Side-chain swaps in an antibody Fv designed against PduT

The target was the BMC domain of the bacterial microcompartment shell protein PduT from Citrobacter freundii.

Target sequence: AVGIVETWSVAACICAADRAVKASNVTLVRVHMAFGIGGKCYMVVAGDVSDVNNAVTVASESAGEKGLLVYRSVIPRPHESMWRQMV

Starting Fv, numbered sequentially along each chain: VH: EVQLVQSGAEVKKPGESLKISCKGSGYSVTSSNIGWVRQMPGKGLEWMGLISPGASPKEYSPSFQGQVTISADKSITTAYLQWSSLKASDTAMYYCARNDVLIVNSFDSWGQGTLVTVSS VL: DIVMTQTPLSSPVTLGQPASISCRSSQSLEDNIFVSGPSWLQQRPGQPPRLLIYEASNRFSGVPDRFSGSGAGTDFTLKISRVEAEDVGVYYCMQKGPTSYTFGGGTKVEIK

Backbone model:
Amino acid sequence: AVGIVETWSVAACICAADRAVKASNVTLVRVHMAFGIGGKCYMVVAGDVSDVNNAVTVASESAGEKGLLVYRSVIPRPHESMWRQMV
Amino acid sequence: EVQLVQSGAEVKKPGESLKISCKGSGYSVTSSNIGWVRQMPGKGLEWMGLISPGASPKEYSPSFQGQVTISADKSITTAYLQWSSLKASDTAMYYCARNDVLIVNSFDSWGQGTLVTVSS
Amino acid sequence: DIVMTQTPLSSPVTLGQPASISCRSSQSLEDNIFVSGPSWLQQRPGQPPRLLIYEASNRFSGVPDRFSGSGAGTDFTLKISRVEAEDVGVYYCMQKGPTSYTFGGGTKVEIK
Repeated sequence: AVGIVETWSVAACICAADRAVKASNVTLVRVHMAFGIGGKCYMVVAGDVSDVNNAVTVASESAGEKGLLVYRSVIPRPHESMWRQMV
Repeated sequence: EVQLVQSGAEVKKPGESLKISCKGSGYSVTSSNIGWVRQMPGKGLEWMGLISPGASPKEYSPSFQGQVTISADKSITTAYLQWSSLKASDTAMYYCARNDVLIVNSFDSWGQGTLVTVSS
Repeated sequence: DIVMTQTPLSSPVTLGQPASISCRSSQSLEDNIFVSGPSWLQQRPGQPPRLLIYEASNRFSGVPDRFSGSGAGTDFTLKISRVEAEDVGVYYCMQKGPTSYTFGGGTKVEIK
């Protein structure tokens, strides 16, 4: 499974990623900074579905507490091309 | 219950300024984002931009960057859409909508709309 | 940006019969990390849009079960199993992209 969390700021994204990996047995696959105008950021985690769901929840709550959450998603069975980018 | 109440209809002349509002209630400002959508007469929906009313970061659709200003006042849970100089082509219905990112992750509540008419 | 193409532009239906609306995205799930699937909105005459379906297939609270969403990849469908008089209006798909949201062009559902 793959989890994605998008934030309004890089600082919120890094903080959310740190909390997510500390709270869940997931691999942090990507933190993409300066995406678009305003310094938006997204993070990608991978692991078992239950671990990814928990990681996305923790990351989303971290960003949401400060009003900096933009988007979130969990993909239980990502397409193989997405796996190539994550491995 | 989540509600978005927009300011009333406006009739303006080209070159005038305008600021319309979207007042929200019944939701947490920290987990929601407010979007603005234009609907020109007889046309479909067009995305204008997004704002976090809790922390005030915002993003514009490329088509609307520099054309309007999106802002918010957290203390009264209100988002704004503003023109410094209206054009006749700004005649449209304008909607605000709330995205509950933590729960629905989509725009699950819509304001009633504000009709803006710009004519000589 | 992602382009959402809706078909048909107009769907006249007989009361009580099904309706089916398609939305095609310019970018597949495999190429878009923001892949939760489109939302479907209903706009009745003279009213604001209303959320029906989110994340391709999840029915929003209070939406009748005659509305269903499906699809994957680039092709998504909204179905109304039995069209009722209050279902008249324009239906839009909406998709999150990397930089913004995008609407389909709309499909007008009307009674013959």

All structures were computer models, and the effects on binding were predicted from them rather than measured.

The first variant combined heavy V101P with light L29R. Heavy Val101, in CDR-H3, had rested against target Leu69, Val70 and Tyr71 and made a backbone hydrogen bond to Arg72, while light Leu29, in CDR-L1, only grazed target Met82. The pair was expected to reduce affinity greatly and was dropped. No reliable binding geometry emerged, so the contacts offered no explanation.

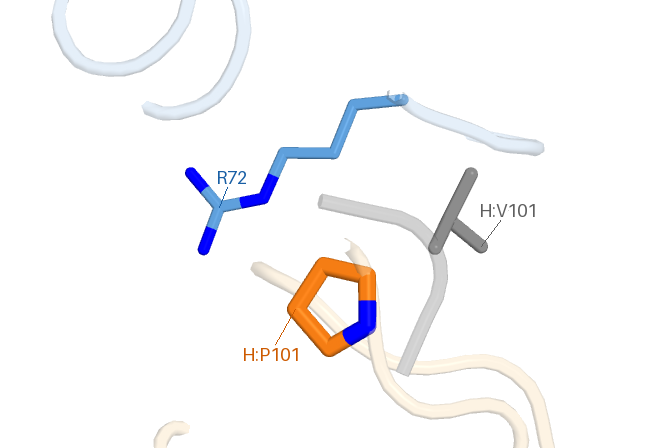
Heavy V101P is shown with target Arg72, with the old side chain in gray, the new one in orange and the target in blue. Only one of the repeated predictions is pictured each time, with dashes for its possible hydrogen bonds; the text goes by what most predictions agree on, which may be fewer bonds.

Heavy V101P was then made alone, replacing the same valine beside target Leu69 to Arg72. Predicted affinity was essentially unchanged, and the starting design remained the running best. Proline kept the valine's contacts, and gains near target Gly64 and Leu69 came with light-chain losses at target Glu6 and Tyr42. The earlier penalty therefore seemed to depend on light L29R, at least in that combination.

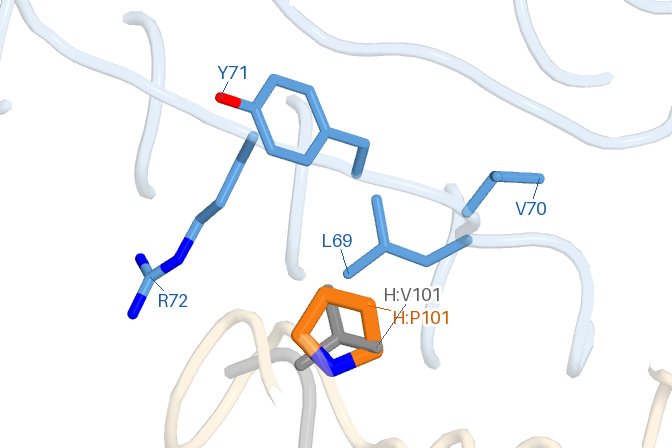
Heavy V101P is shown with target Leu69, Val70, Tyr71 and Arg72.

Light Y101W enlarged a CDR-L3 tyrosine that had brushed target Val70 and Tyr71. The swap was predicted to be harmless but offered no advantage, and it was not kept. Tryptophan settled against target Tyr71, and light Asp31 gained a hydrogen bond to target His79, but these contacts apparently added little.

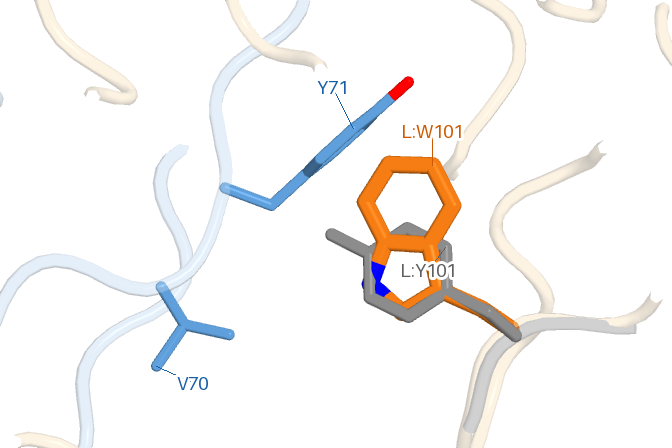
Light Y101W is shown with target Val70 and Tyr71.

Heavy P53L/V101P changed a CDR-H2 proline with no persistent target contact, along with the valine beside target Leu69 to Arg72. This variant was a far better predicted binder and became the running best. Heavy Pro101 retained target Leu69 and the backbone bond to Arg72, while heavy Thr30 and Ser31 reached target Glu65 and Gly64, respectively. Since V101P alone had been neutral, P53L appeared to supply the gain, possibly in cooperation with it. The leucine made no lasting target contact, so it may have acted by repositioning the neighboring loops.

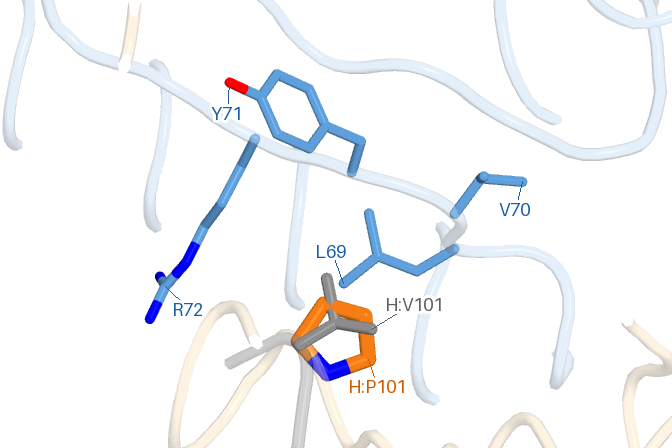
Heavy V101P is shown beside target Leu69, Val70, Tyr71 and Arg72.

The next variant paired heavy N105P with light E30G. Heavy Asn105, in CDR-H3, had lain against target Tyr71 and hydrogen-bonded to the Arg72 backbone, and light Glu30 had touched target His79. The swaps were expected to reduce affinity and were discarded. Proline still met Tyr71 but lacked the polar side chain for that bond, glycine only skimmed the target, and the recent contacts with target Gly64 and Glu65 disappeared. The missing hydrogen bond was a plausible cause, although the swaps were not separated.

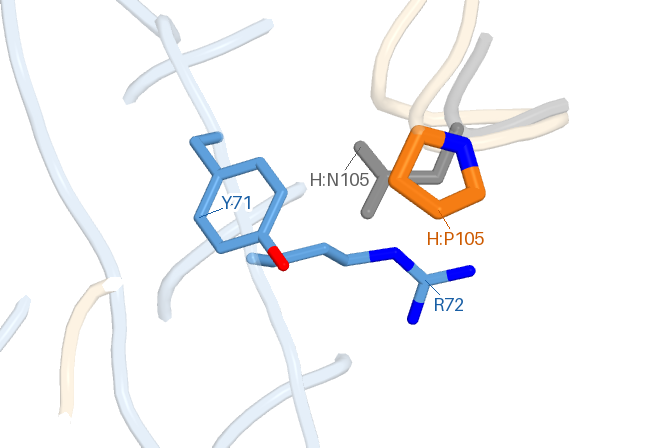
Heavy N105P is shown with target Tyr71 and Arg72.

Heavy P57Y/E59V altered two CDR-H2 residues flanking target Trp8. Heavy Pro57 had also touched target Leu68, and heavy Glu59 had formed a salt bridge with target Lys40. The combination was predicted to be very harmful, leaving the running best in place. The antibody could not be positioned with confidence. Valine could not preserve the charge pair, and tyrosine may have crowded the site around Trp8.

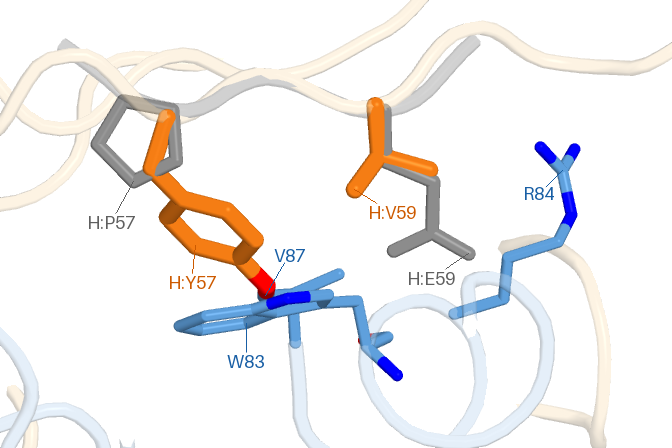
Heavy P57Y/E59V is shown with target Trp83, Arg84 and Val87, with the old binder overlaid on the new pose.

Heavy P57Y/P101F put aromatic rings in place of two prolines, the first beside target Trp8 and Leu68 and the second contacting target Leu69 and Arg72. A much poorer predicted binder resulted, and it was set aside. Again there was no dependable model of the complex. Added bulk or lost loop rigidity could have been responsible, and the recurrence of P57Y cast suspicion on that swap.

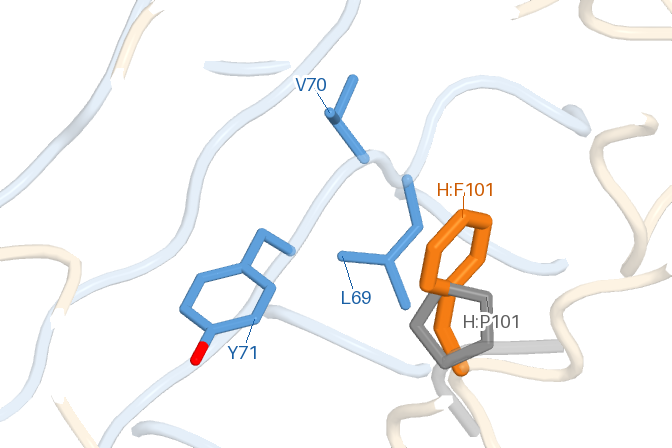
Heavy P101F is shown with target Leu69, Val70 and Tyr71.

Heavy K58T/P101T replaced a lysine at the fringe of target Trp8 and the proline contacting target Leu69 and Arg72. It was expected to reduce affinity sharply and was not retained. Both threonines reproduced the old contacts, but other heavy-chain residues lost contacts with target Gly64, Glu65 and Leu68. This suggested a shift in how the loops sat, which either swap could have caused.

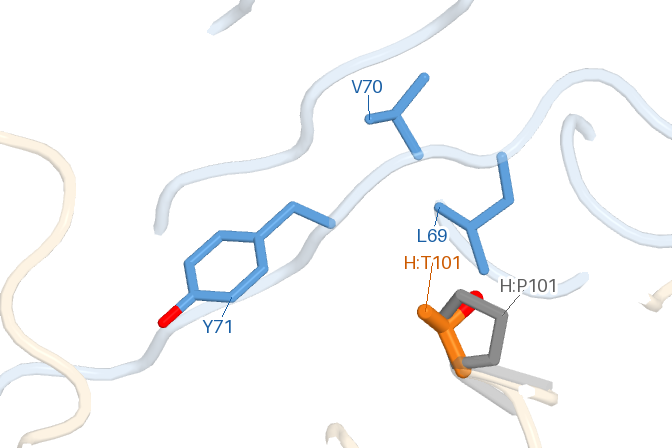
Heavy P101T is shown with target Leu69, Val70 and Tyr71.

Heavy K58T/N105R changed the same lysine near target Trp8 and the asparagine that engaged target Tyr71 and the Arg72 backbone. This was a poorer predicted binder, so the running best stood. The new arginine lost the hydrogen bond and lay against target Arg72, where the like charges probably repelled. Contacts with target Gly64, Glu65 and Leu68 were lost as in the previous variant, so the shared K58T may also have contributed.

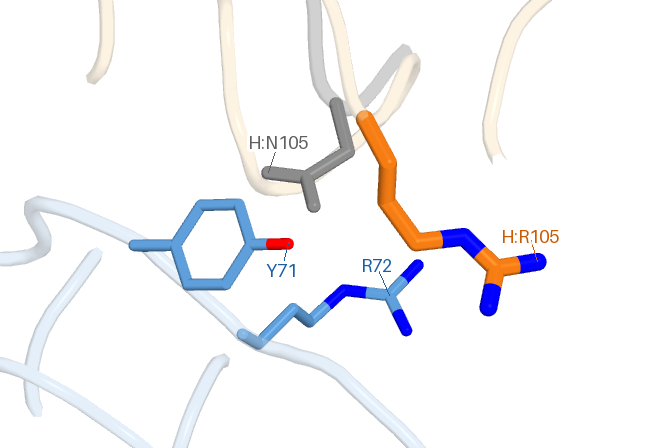
Heavy N105R is shown with target Tyr71 and Arg72.

Heavy I103G removed a CDR-H3 side chain that had no consistent contact with the target. The swap was predicted to be slightly helpful and joined the running best. Glycine formed a backbone hydrogen bond to target Arg72, perhaps because its flexibility let the loop adopt a shape that the branched isoleucine had disfavored.

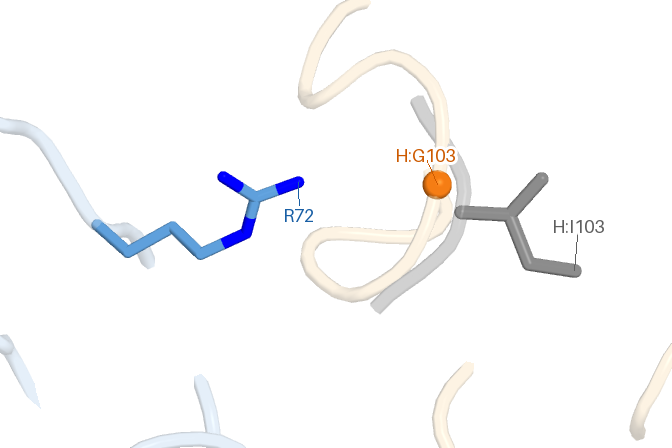
Heavy I103G is shown with target Arg72.

Light E30V/D31Q neutralized two acidic CDR-L1 residues. The glutamate had rested on target His79, and the aspartate had hydrogen-bonded to target Ser81. Together the swaps were expected to enhance affinity slightly, and both were carried forward. Valine only brushed target Ser81, Met82 and Gln85, and glutamine held no stable contact, but light Phe34 now reached target Ile4. That hydrophobic contact may have outweighed the losses, though neither swap could be credited alone.

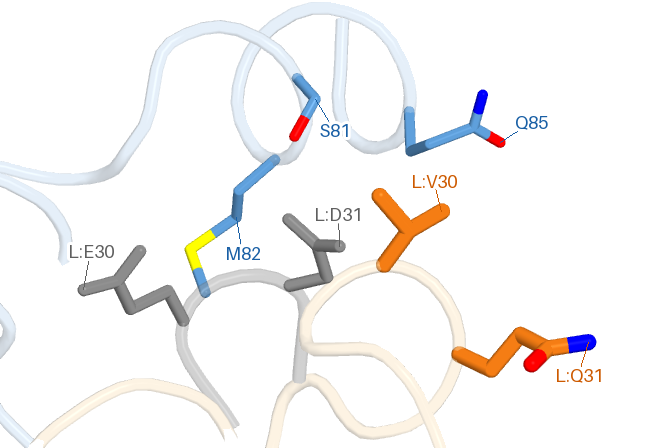
Light E30V/D31Q is shown with target Ser81, Met82 and Gln85, with the old binder overlaid on the new pose.

Light L29R/V30E put charges at two positions with only glancing contacts, the leucine near target Met82 and the valine near target Ser81, Met82 and Gln85. Predicted binding stayed about level, and the variant was not adopted. Arginine lay against target Ser81 and Gln85 and made a backbone hydrogen bond to the latter, but its closeness to target Arg84 may have offset those gains. Light Arg29 was thus tolerated here, suggesting that its effect depended on the surrounding sequence.

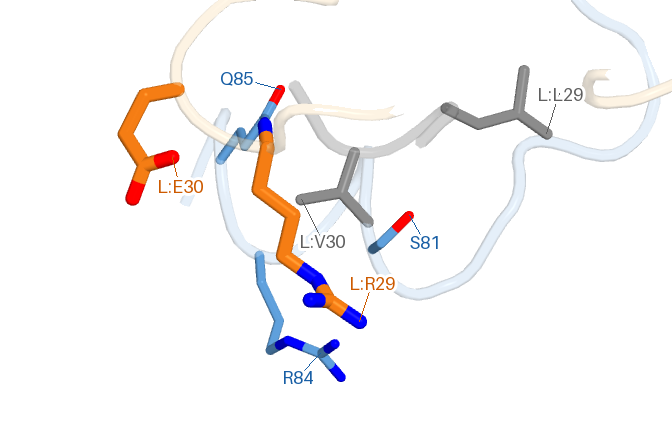
Light L29R/V30E is shown with target Ser81, Arg84 and Gln85, with the old binder overlaid on the new pose.

Heavy P57W changed only the proline seated against target Trp8 and Leu68. It was predicted to be severely harmful and was rejected. No trustworthy binding arrangement was obtained. Together with both P57Y variants, this suggested that the position could not accommodate a large aromatic ring, or that CDR-H2 relied on proline for its shape.

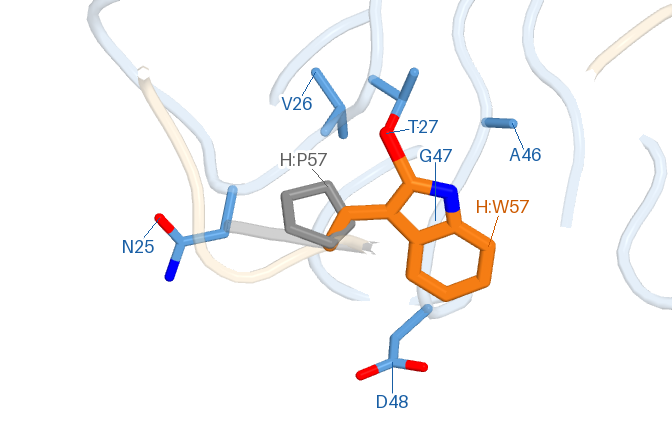
Heavy P57W is shown with target Asn25 to Thr27 and Ala46 to Asp48, with the old binder overlaid on the new pose.

Heavy E59Y/N105V replaced the glutamate that touched target Trp8 and paired with Lys40, and the asparagine that engaged target Tyr71 and Arg72. The result was a far poorer predicted binder and was not kept. Tyrosine still contacted Trp8 and Lys40 but made no salt bridge, while valine had no lasting hold on the target. New contacts from heavy Val104 and light Leu29 apparently could not compensate for the lost polar bonds and the packing lost at target Glu65, Gly67 and Leu68.

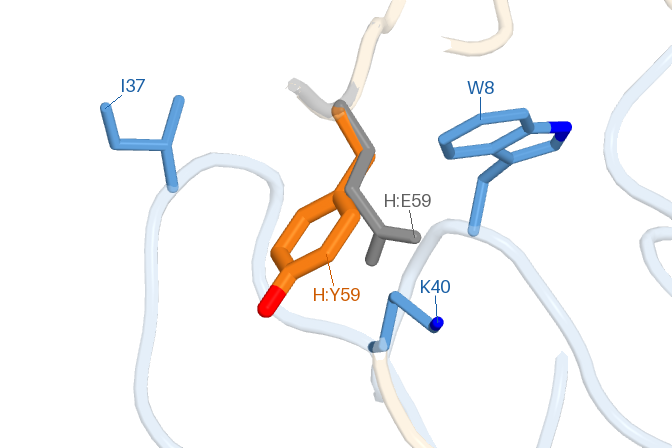
Heavy E59Y is shown with target Trp8, Ile37 and Lys40.

The best design overall carried heavy P53L/V101P/I103G and light E30V/D31Q. It was a far better predicted binder than the start, and its interface was modelled with moderate confidence.

Final Fv: VH: EVQLVQSGAEVKKPGESLKISCKGSGYSVTSSNIGWVRQMPGKGLEWMGLISLGASPKEYSPSFQGQVTISADKSITTAYLQWSSLKASDTAMYYCARNDPLGVNSFDSWGQGTLVTVSS VL: DIVMTQTPLSSPVTLGQPASISCRSSQSLVQNIFVSGPSWLQQRPGQPPRLLIYEASNRFSGVPDRFSGSGAGTDFTLKISRVEAEDVGVYYCMQKGPTSYTFGGGTKVEIK

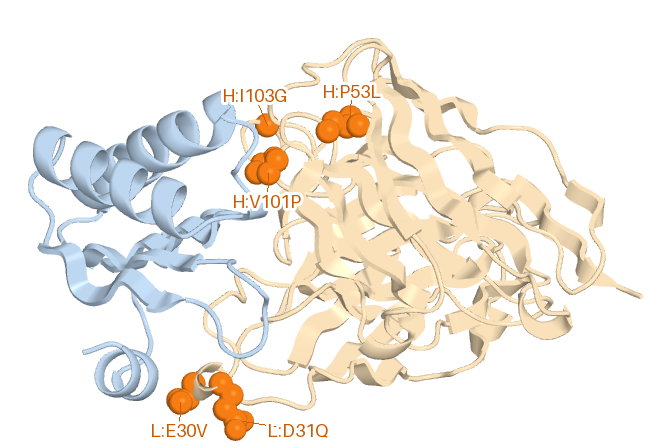
The final complex is shown with the target in pale blue, the binder in pale orange and the changed side chains as orange spheres.

The predictions favored a binder that surrounded target Trp8 and followed the stretch from Leu69 to Arg72. Around Trp8, this meant keeping heavy Asn33, Leu50 and Ser52, a compact proline at heavy 57, and an acid at heavy 59 facing target Lys40. Along the stretch, it meant hydrophobic packing from heavy Pro101 and Leu102 and hydrogen bonds to target Arg72 from heavy Pro101, Gly103 and Asn105. The largest predicted gain came with leucine at heavy 53, outside the direct contacts, alongside heavy Pro101. In the light chain, the aromatic Phe34 covered target Ile4, Tyr42 and Tyr71, and Lys96 paired with target Glu6, although neither was varied. Neutral residues at light 30 and 31 were mildly preferred as a pair. The predictions argued most directly against large aromatics at heavy 57 and, from paired swaps only, against replacing heavy Lys58, Glu59, Pro101 or Asn105.